The target was a DNA-binding protein from Bacillota.

Target sequence: MNTFHVRKTGDVILLHLGKGDDMLQCLNQAITEHKIKNGAVVSMIGTLDKARYHMIQTTEEDPTNGFYTVEGPIEVAAGQGLIIDGEPHIHICMATPETSYLGHLEEGCRVLYLAEIAIEKYSDEELTRKRDKFGIATLSWK

Starting nanobody, numbered sequentially like the target: QVQLVESGGGLVQAGGSLRLSCAASGSTSSIDRMGWYRQAPGKQRELVAAIMYSGRINYADSVKGRFTLSRDNAKNTVYLQMNSLKPEDTAVYYCNVEGFYAYWGQGTQVTVSS

The two are predicted to dock like this:
């Protein structure tokens, strides 16, 4: 276990996404526009007509992922994660009227009515992620 | 941003062979794995073969012994040699690069006629 001390800037960036917007693409655009190196997605809610996510498929040393598409009416009940070195790592909780879906946010989540995201911006400490021998990206100092 | 350029698909008779290639360019420093997925109409996209960050190669059970994945690290290119092709191999084949997020090529159609 390792810990990393960062500072808050006090900045919160609110995103409004409209019909047809892609959640991950818009998140990345906001990260670039607001020069966010380190931060957290502290709220993510909305509606989608299409979602894409991935899920771990194994407990073996070499991680593998399955990739899934959900179509139809979807509520985004929660989403959260860190932005490190400008790269978001977001997990998302969603539901259709029939069942729920959880996993790693991928490109292809298309907004139906609206979505809203709140980002806390942290100071520009020299944080990054470095890969171990299995390619697992671990939080690290540069 | 990672950009993927695919080639090598087409129509082939059962028992035949094809070689797919995919070159990755752009921000490649965060790549965990490279490989190929495929999608038949009405199905979810499924893994065919991937080279892990460790260098190990994972194959779907349905292609083991028939398909061989290789990598040219100098060119950031993966090749999928597909031998003993069957009609059930018919699908759109997508080059894939994974980090925190997946990047996909445009897809190339492989059609295996009986």
């Amino acid at each position: 276990m390792n810990t990393f001390h960062v500072r808050k800037t006090g900045d919160v960036i609110l995103l409004h996404l409209g019909k047809g917007d892609d959640m991950l693409q818009c998140l990345n655009q906001a990260i670039t526009e607001h020069k966010i190196k380190n931060g957290a997605v502290v709220s993510m809610i909305g509606t989608l007509d299409k979602a894409r996510y991935h899920m771990i498929q194994t407990t073996e040393e070499d991680p593998t992922n399955g990739f899934y598409t959900v179509e139809g009416p979807i509520e985004v009940a929660a989403g959260q994660g860190l932005i490190i070195d400008g790269e978001p790592h977001i997990h998302i909780c969603m539901a259709t009227p029939e069942t729920s879906y959880l996993g790693h946010l991928e490109e292809g989540c298309r907004v139906l009515y609206l979505a809203e995201i709140a980002i806390e911006k942290y100071s520009d400490e020299e944080l990054t992620r470095k890969r171990d021998k299995f390619g697992i990206a671990t939080l690290s100092w540069k | 941003q990672v950009q993927l350029v695919e080639s090598g698909g087409g129509l082939v008779q059962a028992g035949g062979s094809l070689r797919l290639s995919c070159a990755a360019s752009g921000s490649t420093s965060s790549i965990d794995r490279m490989g190929w997925y495929r999608q038949a109409p009405g199905k979810q996209r499924e893994l065919v073969a991937a080279i892990m960050y460790s260098g190990r190669i994972n194959y779907a059970d349905s292609v083991k012994g028939r398909f061989t994945l290789s990598r040219d690290n100098a060119k950031n290119t993966v090749y999928l040699q597909m031998n003993s092709l069957k009609p059930e191999d018919t699908a759109v084949y997508y080059c894939n690069v994974e980090g925190f997020y997946a990047y996909w090529g445009q897809g190339t159609q492989v059609t295996v006629s009986s």

All structures and binding effects described here were computed, and none was measured.

Trial 1 introduced R56S and G99Y. Relative to the reference, meaning the best design so far and here the starting nanobody, they were predicted to give an equivalent binder. In CDR2, serine gave up the salt bridge that R56 had made with target D62. In CDR3, the new tyrosine only grazed target E87 and R131, while binder Y101 lost its hold on target P88 and H104. The contacts did not explain why these losses cost so little. Neither mutation was kept.

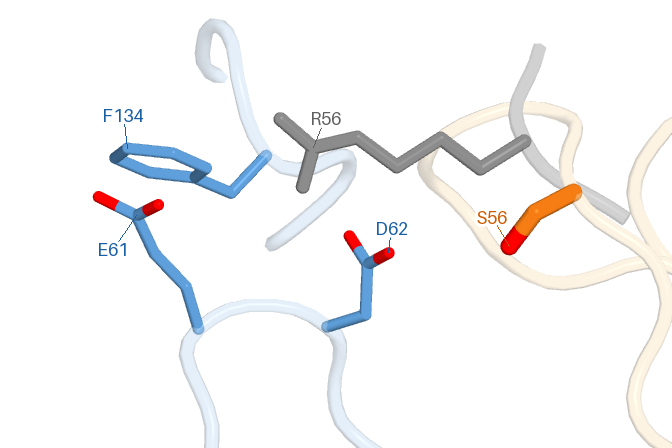
R56S beside target E61, D62 and F134, with the old side chain gray, the new one orange and target residues blue, as in all close-ups. These views use one predicted model apiece and draw its polar contacts as dashes; the text follows the consensus of the predictions, so the two can differ.

In trial 2, the variant with M52K and Y101S was modelled as a weaker binder. M52, in CDR2, had only brushed target D62 and P63, but Y101 had rested against target L24, P88, H104, L105 and E106 and hydrogen-bonded to the P88 backbone. Removing that ring was a plausible cost, although the variant could not be placed reliably on the target.

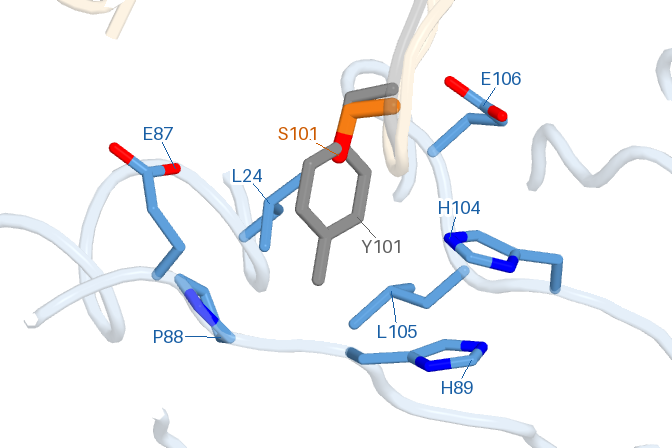
Y101S with target L24, E87, P88, H89 and H104 to E106.

With M52R and Y101S in trial 3, predicted binding again came out weaker than for the reference. The binding geometry was again uncertain. In this setting, neither lysine nor arginine near the acidic target D62 appeared to offset the loss of the tyrosine.

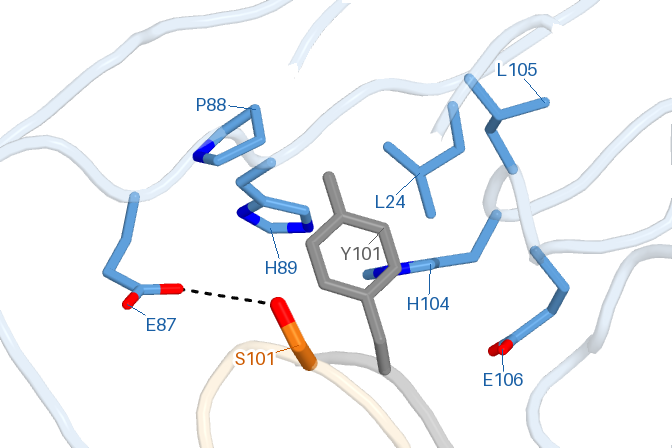
Y101S among target L24, E87, P88, H89 and H104 to E106.

Trial 4 combined M52R, F100L and Y101S, which were predicted to enhance affinity. Binder R52 lay against target D62 and hydrogen-bonded to the P63 backbone, while S101 made only faint contact. In CDR3, F100 had touched target E87, H89, H104, R129 and A137, and leucine retained H89 and R129. In CDR1, the backbone hydrogen bond to target R131 passed from S30 to I31, and D32 lost its salt bridge to that arginine. Only F100L separated this variant from the previous one, suggesting that a smaller, branched hydrophobic side chain fitted the site better than a ring. This design became the reference.

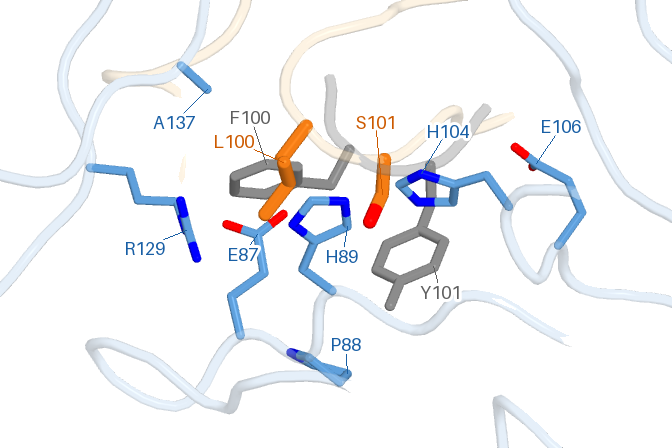
F100L and Y101S with target E87, P88, H89, H104, E106, R129 and A137.

Trial 5 made the reversions R52M and S101Y, which, according to the model, likely had little effect on binding. The nanobody shifted, M52 met target D62 and T64, and Y101 recovered its contacts with target L24 and P88. Binder D32 also regained its salt bridge. Because this variant was simply the starting sequence with F100L, leucine appeared sufficient for the earlier gain. The reference kept R52 and S101.

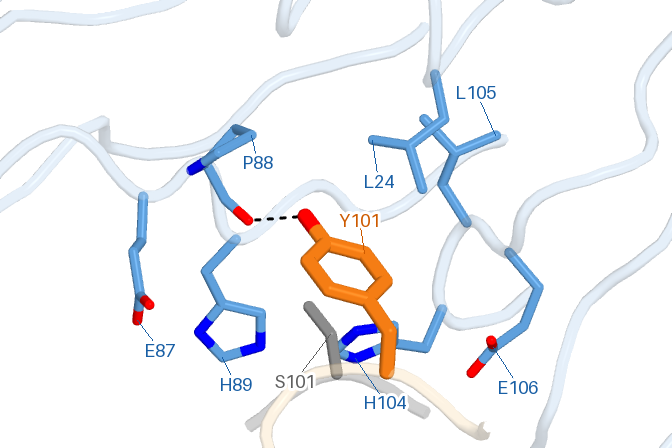
S101Y with target L24, E87, P88, H89 and H104 to E106.

For N58E and A102E, in trial 6, the computed verdict was an improved binder. Position 58, in CDR2, had no lasting contact with the target in either form. In CDR3, E102 kept alanine's contact with target F67, formed a salt bridge with target R52 and made a backbone hydrogen bond to target E106. The repulsive approach of binder R45 to target R52 disappeared, and binder Q1 and S27 gained hydrogen bonds to target E87. Charge pairing at position 102 was the likeliest explanation, though it was not tested alone. Both mutations were carried forward.

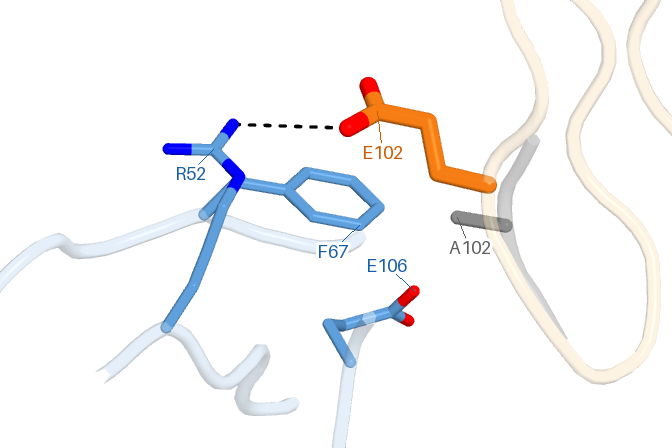
A102E beside target R52, F67 and E106.

Relative to that reference, S29I and L100Q in trial 7 made a far poorer predicted binder. In CDR1, isoleucine touched target R129 but could not reproduce serine's hydrogen bond to its backbone. Q100 kept the backbone hydrogen bond to target H104 but lost leucine's packing against R129. Either exchange, polar for nonpolar or the reverse, could have been responsible.

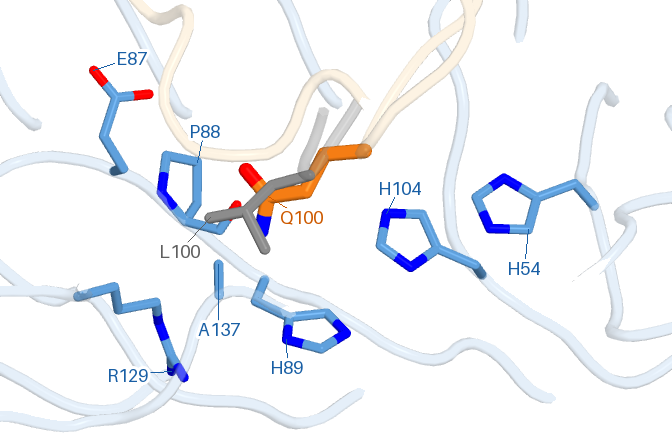
L100Q with target H54, E87, P88, H89, H104, R129 and A137.

The trial 8 variant, with D32T and E102V, was modelled as a much weaker binder. No dependable arrangement of the complex emerged. Valine could not have maintained the salt bridge to target R52, which offered one explanation, but replacing D32 beside target G135 may also have mattered.

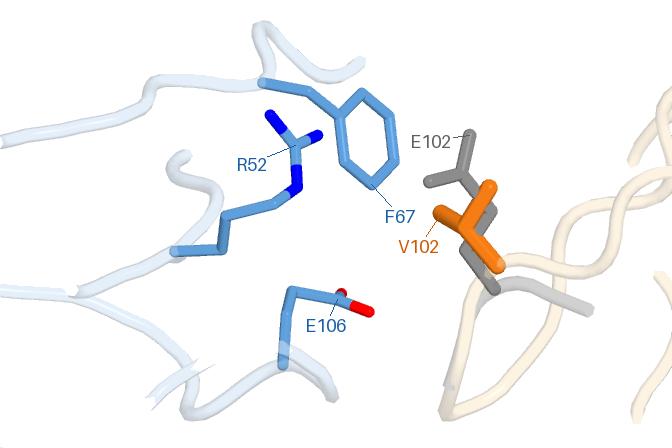
E102V beside target R52, F67 and E106.

With R52Y and Y103S in trial 9, computed binding came out far weaker, and the nanobody's placement was uncertain. In the reference, binder R52 had formed a salt bridge with target D62 and a hydrogen bond to the P63 backbone. Y103 had only skimmed target E87, so any important role for it may have lain in supporting CDR3.

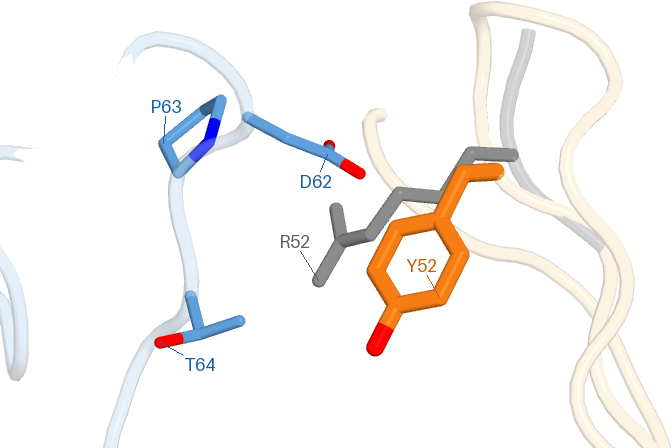
R52Y near target D62, P63 and T64, with the variant laid onto the earlier design's pose.

Trial 10 paired S30T and D32N in CDR1 and was predicted to enhance affinity. S30 had made only glancing contacts, whereas threonine, with its extra methyl group, settled against target A137. N32 stayed against target G135, retaining the shape of aspartate without its charge. In CDR2, Y53 gained contact with target K133 and F134, and S54 hydrogen-bonded to target D62. These conservative changes seemingly refined the fit, and together they entered the reference.

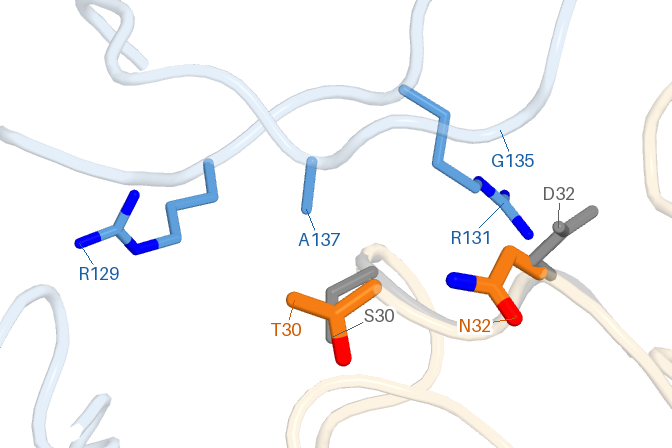
S30T and D32N with target R129, R131, G135 and A137.

In trial 11, the model indicated that S29R and L100A likely diminished binding greatly. Arginine kept the backbone hydrogen bond to target R131 but lost serine's bond to the R129 backbone, and it brought positive charge to an already basic stretch. Alanine, presumably too short, lost leucine's contacts with target H89, H104 and R129. Binder Q1 and S27 also lost their hydrogen bonds to target E87.

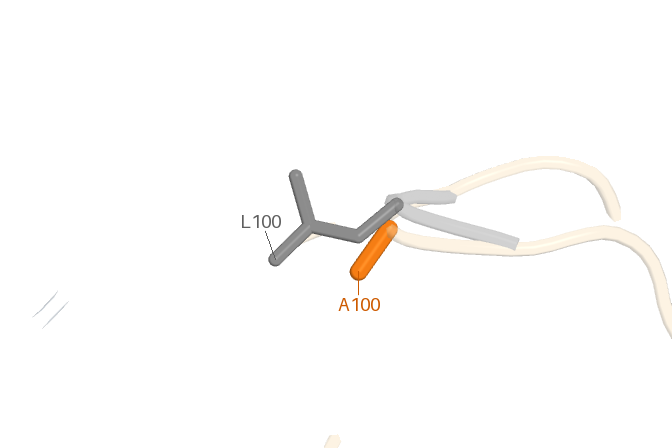
L100A with the old binder laid onto the new pose and no target residue close enough to be drawn.

For S27Y and T30V, in trial 12, the computed verdict was an impaired binder. Tyrosine still touched target E87 but hydrogen-bonded to D85 instead. Valine, the same shape as threonine without the hydroxyl, touched target A137 and R131. Meanwhile binder T28 and S29 lost hydrogen bonds to target R131 and R129, respectively, suggesting that the added contacts came at the expense of CDR1's alignment along this strand.

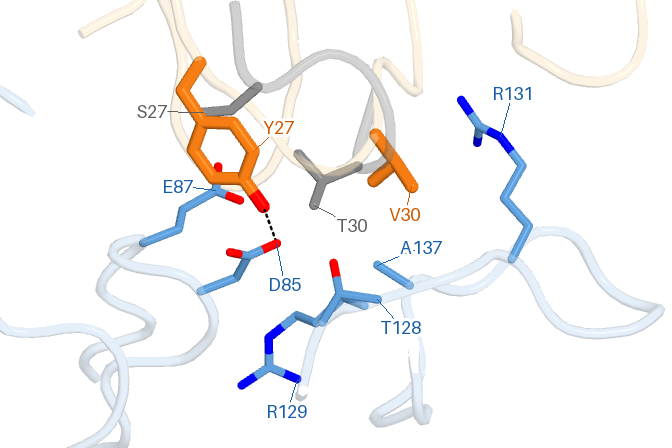
S27Y and T30V with target D85, E87, T128, R129, R131 and A137.

Trial 13 brought together N32Y, R52S and E102V, which made a far poorer predicted binder. The nanobody moved on the target, and Y32 left target G135 for P63 and N65. S52 hydrogen-bonded to target D62, which the arginine had by then only grazed. V102 touched target H54, F67 and E106, but the salt bridge was gone and binder R45 again lay near target R52. The new contacts apparently could not compensate for the poorer charge match, the bulk at position 32, or both.

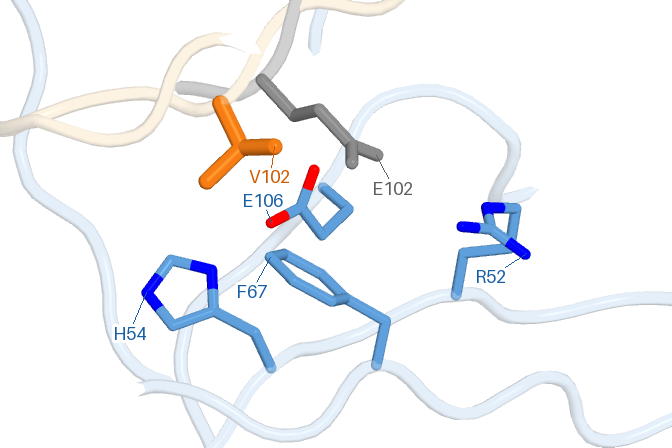
E102V with target R52, H54, F67 and E106.

The trial 14 variant, with S29F and L100G, was modelled as a much weaker binder. The nanobody was displaced, and F29 lay against target F67, abandoning serine's hydrogen bonds to R129 and R131. G100 lost leucine's site and only brushed target N65 to F67. Positions 29 and 100 again appeared important as a pair, but their contributions could not be separated.

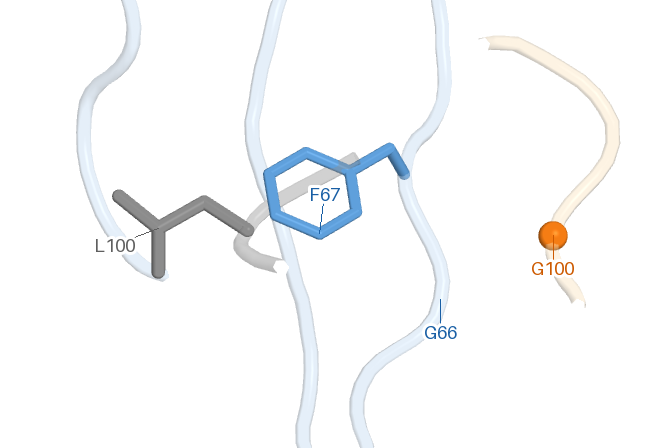
L100G near target G66 and F67, with the old binder laid onto the new pose.

With T28D and N32I in trial 15, predicted binding came out far weaker than for the reference. T28 had made a backbone hydrogen bond to target R131, and N32 had rested against G135. Isoleucine, like the threonine tried earlier, branches close to the backbone and may have fitted poorly there. The modelled complex was too uncertain to confirm this or to exclude an effect of T28D.

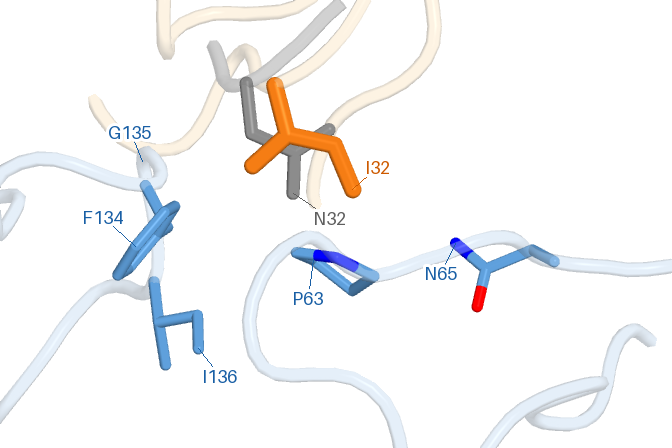
N32I with target P63, N65 and F134 to I136.

Trial 16 combined T30W, Y53V and S101I, which were predicted to reduce affinity. Tryptophan exchanged contact with target A137 for R129. Y53 had spread across target R131, K133, F134 and G135, whereas valine reached only F134. I101 gained packing against target L24, E106 and E107, but binder Q1 and S27 lost contacts with target E87. The gain at position 101 seemingly did not repay these losses.

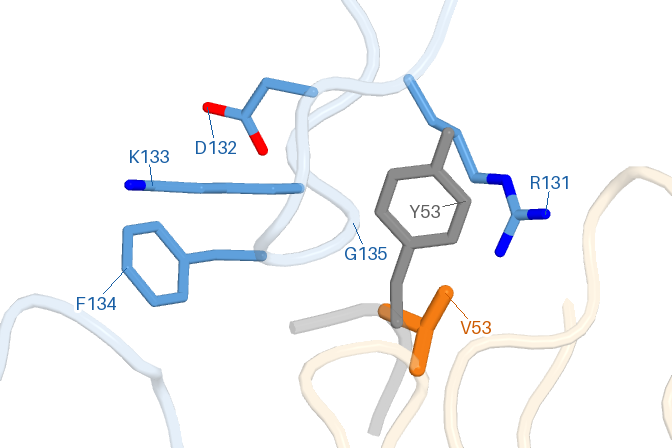
Y53V with target R131 to G135.

In trial 17, the model indicated that R52Y and I57T, both in CDR2, likely enhanced binding. Tyrosine, like arginine before it, only skimmed target D62, P63 and T64, and position 57 stayed without persistent contact. Nearby, binder R56 gained hydrogen bonds to target T64 and the P63 backbone, although Y53 lost contact with K133 and F134. Any benefit was probably indirect, through the shape of CDR2. The result also cast suspicion on Y103S in trial 9, though the backgrounds differed. Both mutations were carried forward.

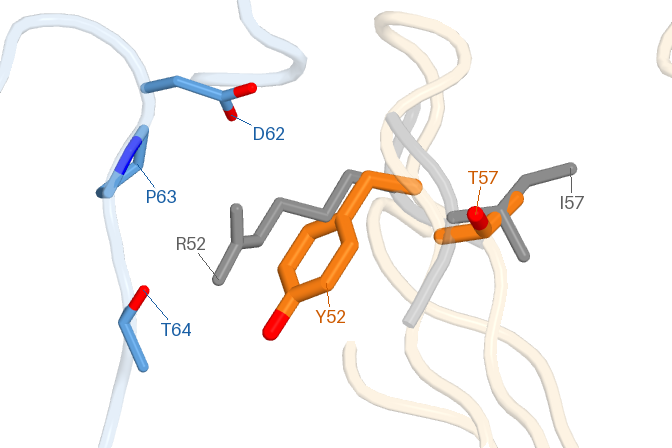
R52Y and I57T with target D62, P63 and T64.

For S27D and N32Y, in trial 18, the computed verdict was a severely impaired binder. Aspartate replaced serine's hydrogen bond to target E87 with a meeting of negative charges. Y32 stayed against target G135 but also reached P63 and hydrogen-bonded to N65, while binder E98 lost its own bond to N65. Repulsion and competition for that partner were both plausible causes.

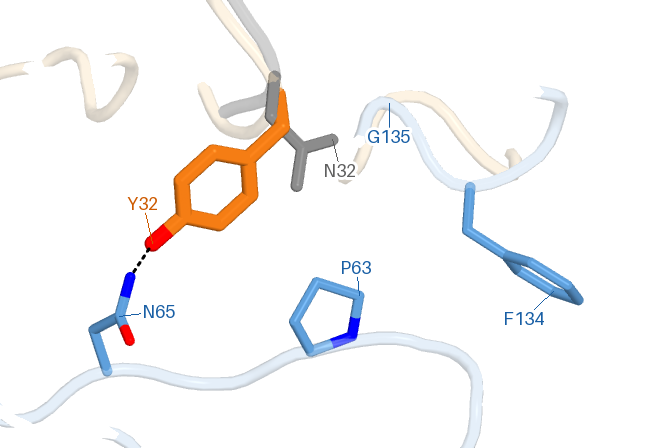
N32Y with target P63, N65, F134 and G135.

The best design was that of trial 17, carrying S30T, D32N, M52Y, I57T, N58E, F100L, Y101S and A102E. It was predicted to bind far better than the starting nanobody, with a confidently modelled interface.

Final sequence: QVQLVESGGGLVQAGGSLRLSCAASGSTSTINRMGWYRQAPGKQRELVAAIYYSGRTEYADSVKGRFTLSRDNAKNTVYLQMNSLKPEDTAVYYCNVEGLSEYWGQGTQVTVSS

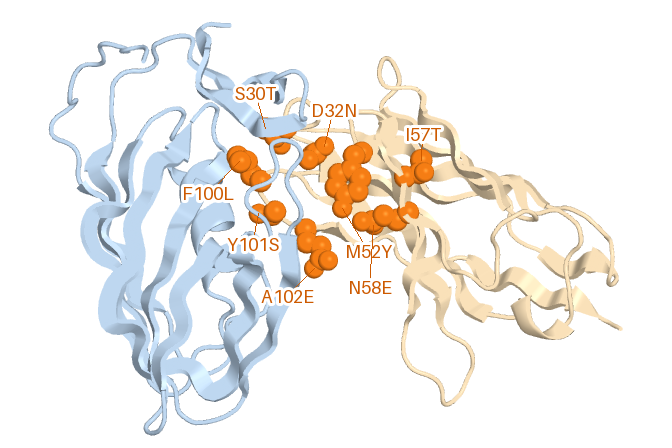
The whole final complex, with the target pale blue, the binder pale orange and side chains that differ from the start as orange spheres.

The predictions favored a binder whose CDR3 offered a medium-sized hydrophobic residue, L100, to target H89 and R129, and an acidic one, E102, to target R52, with E98 hydrogen-bonding to target N65. In CDR1 they favored compact polar side chains: S27 at target E87, S29 along R129 and R131, T30 against A137 and N32 against G135. In CDR2, the retained Y53 ring covered target R131 and G135, while S54 and R56 engaged D62. Positions 52 and 101 tolerated quite different side chains once L100 was present.

The predictions disfavored variants with an acid facing target E87, larger residues at position 29, bulky or β-branched residues at 32, a tiny or polar residue at 100, or valine in place of E102. Each of these came with other mutations, so the individual lessons remained inferences. Overall, the modelled target favored close fit and matched charge over added bulk.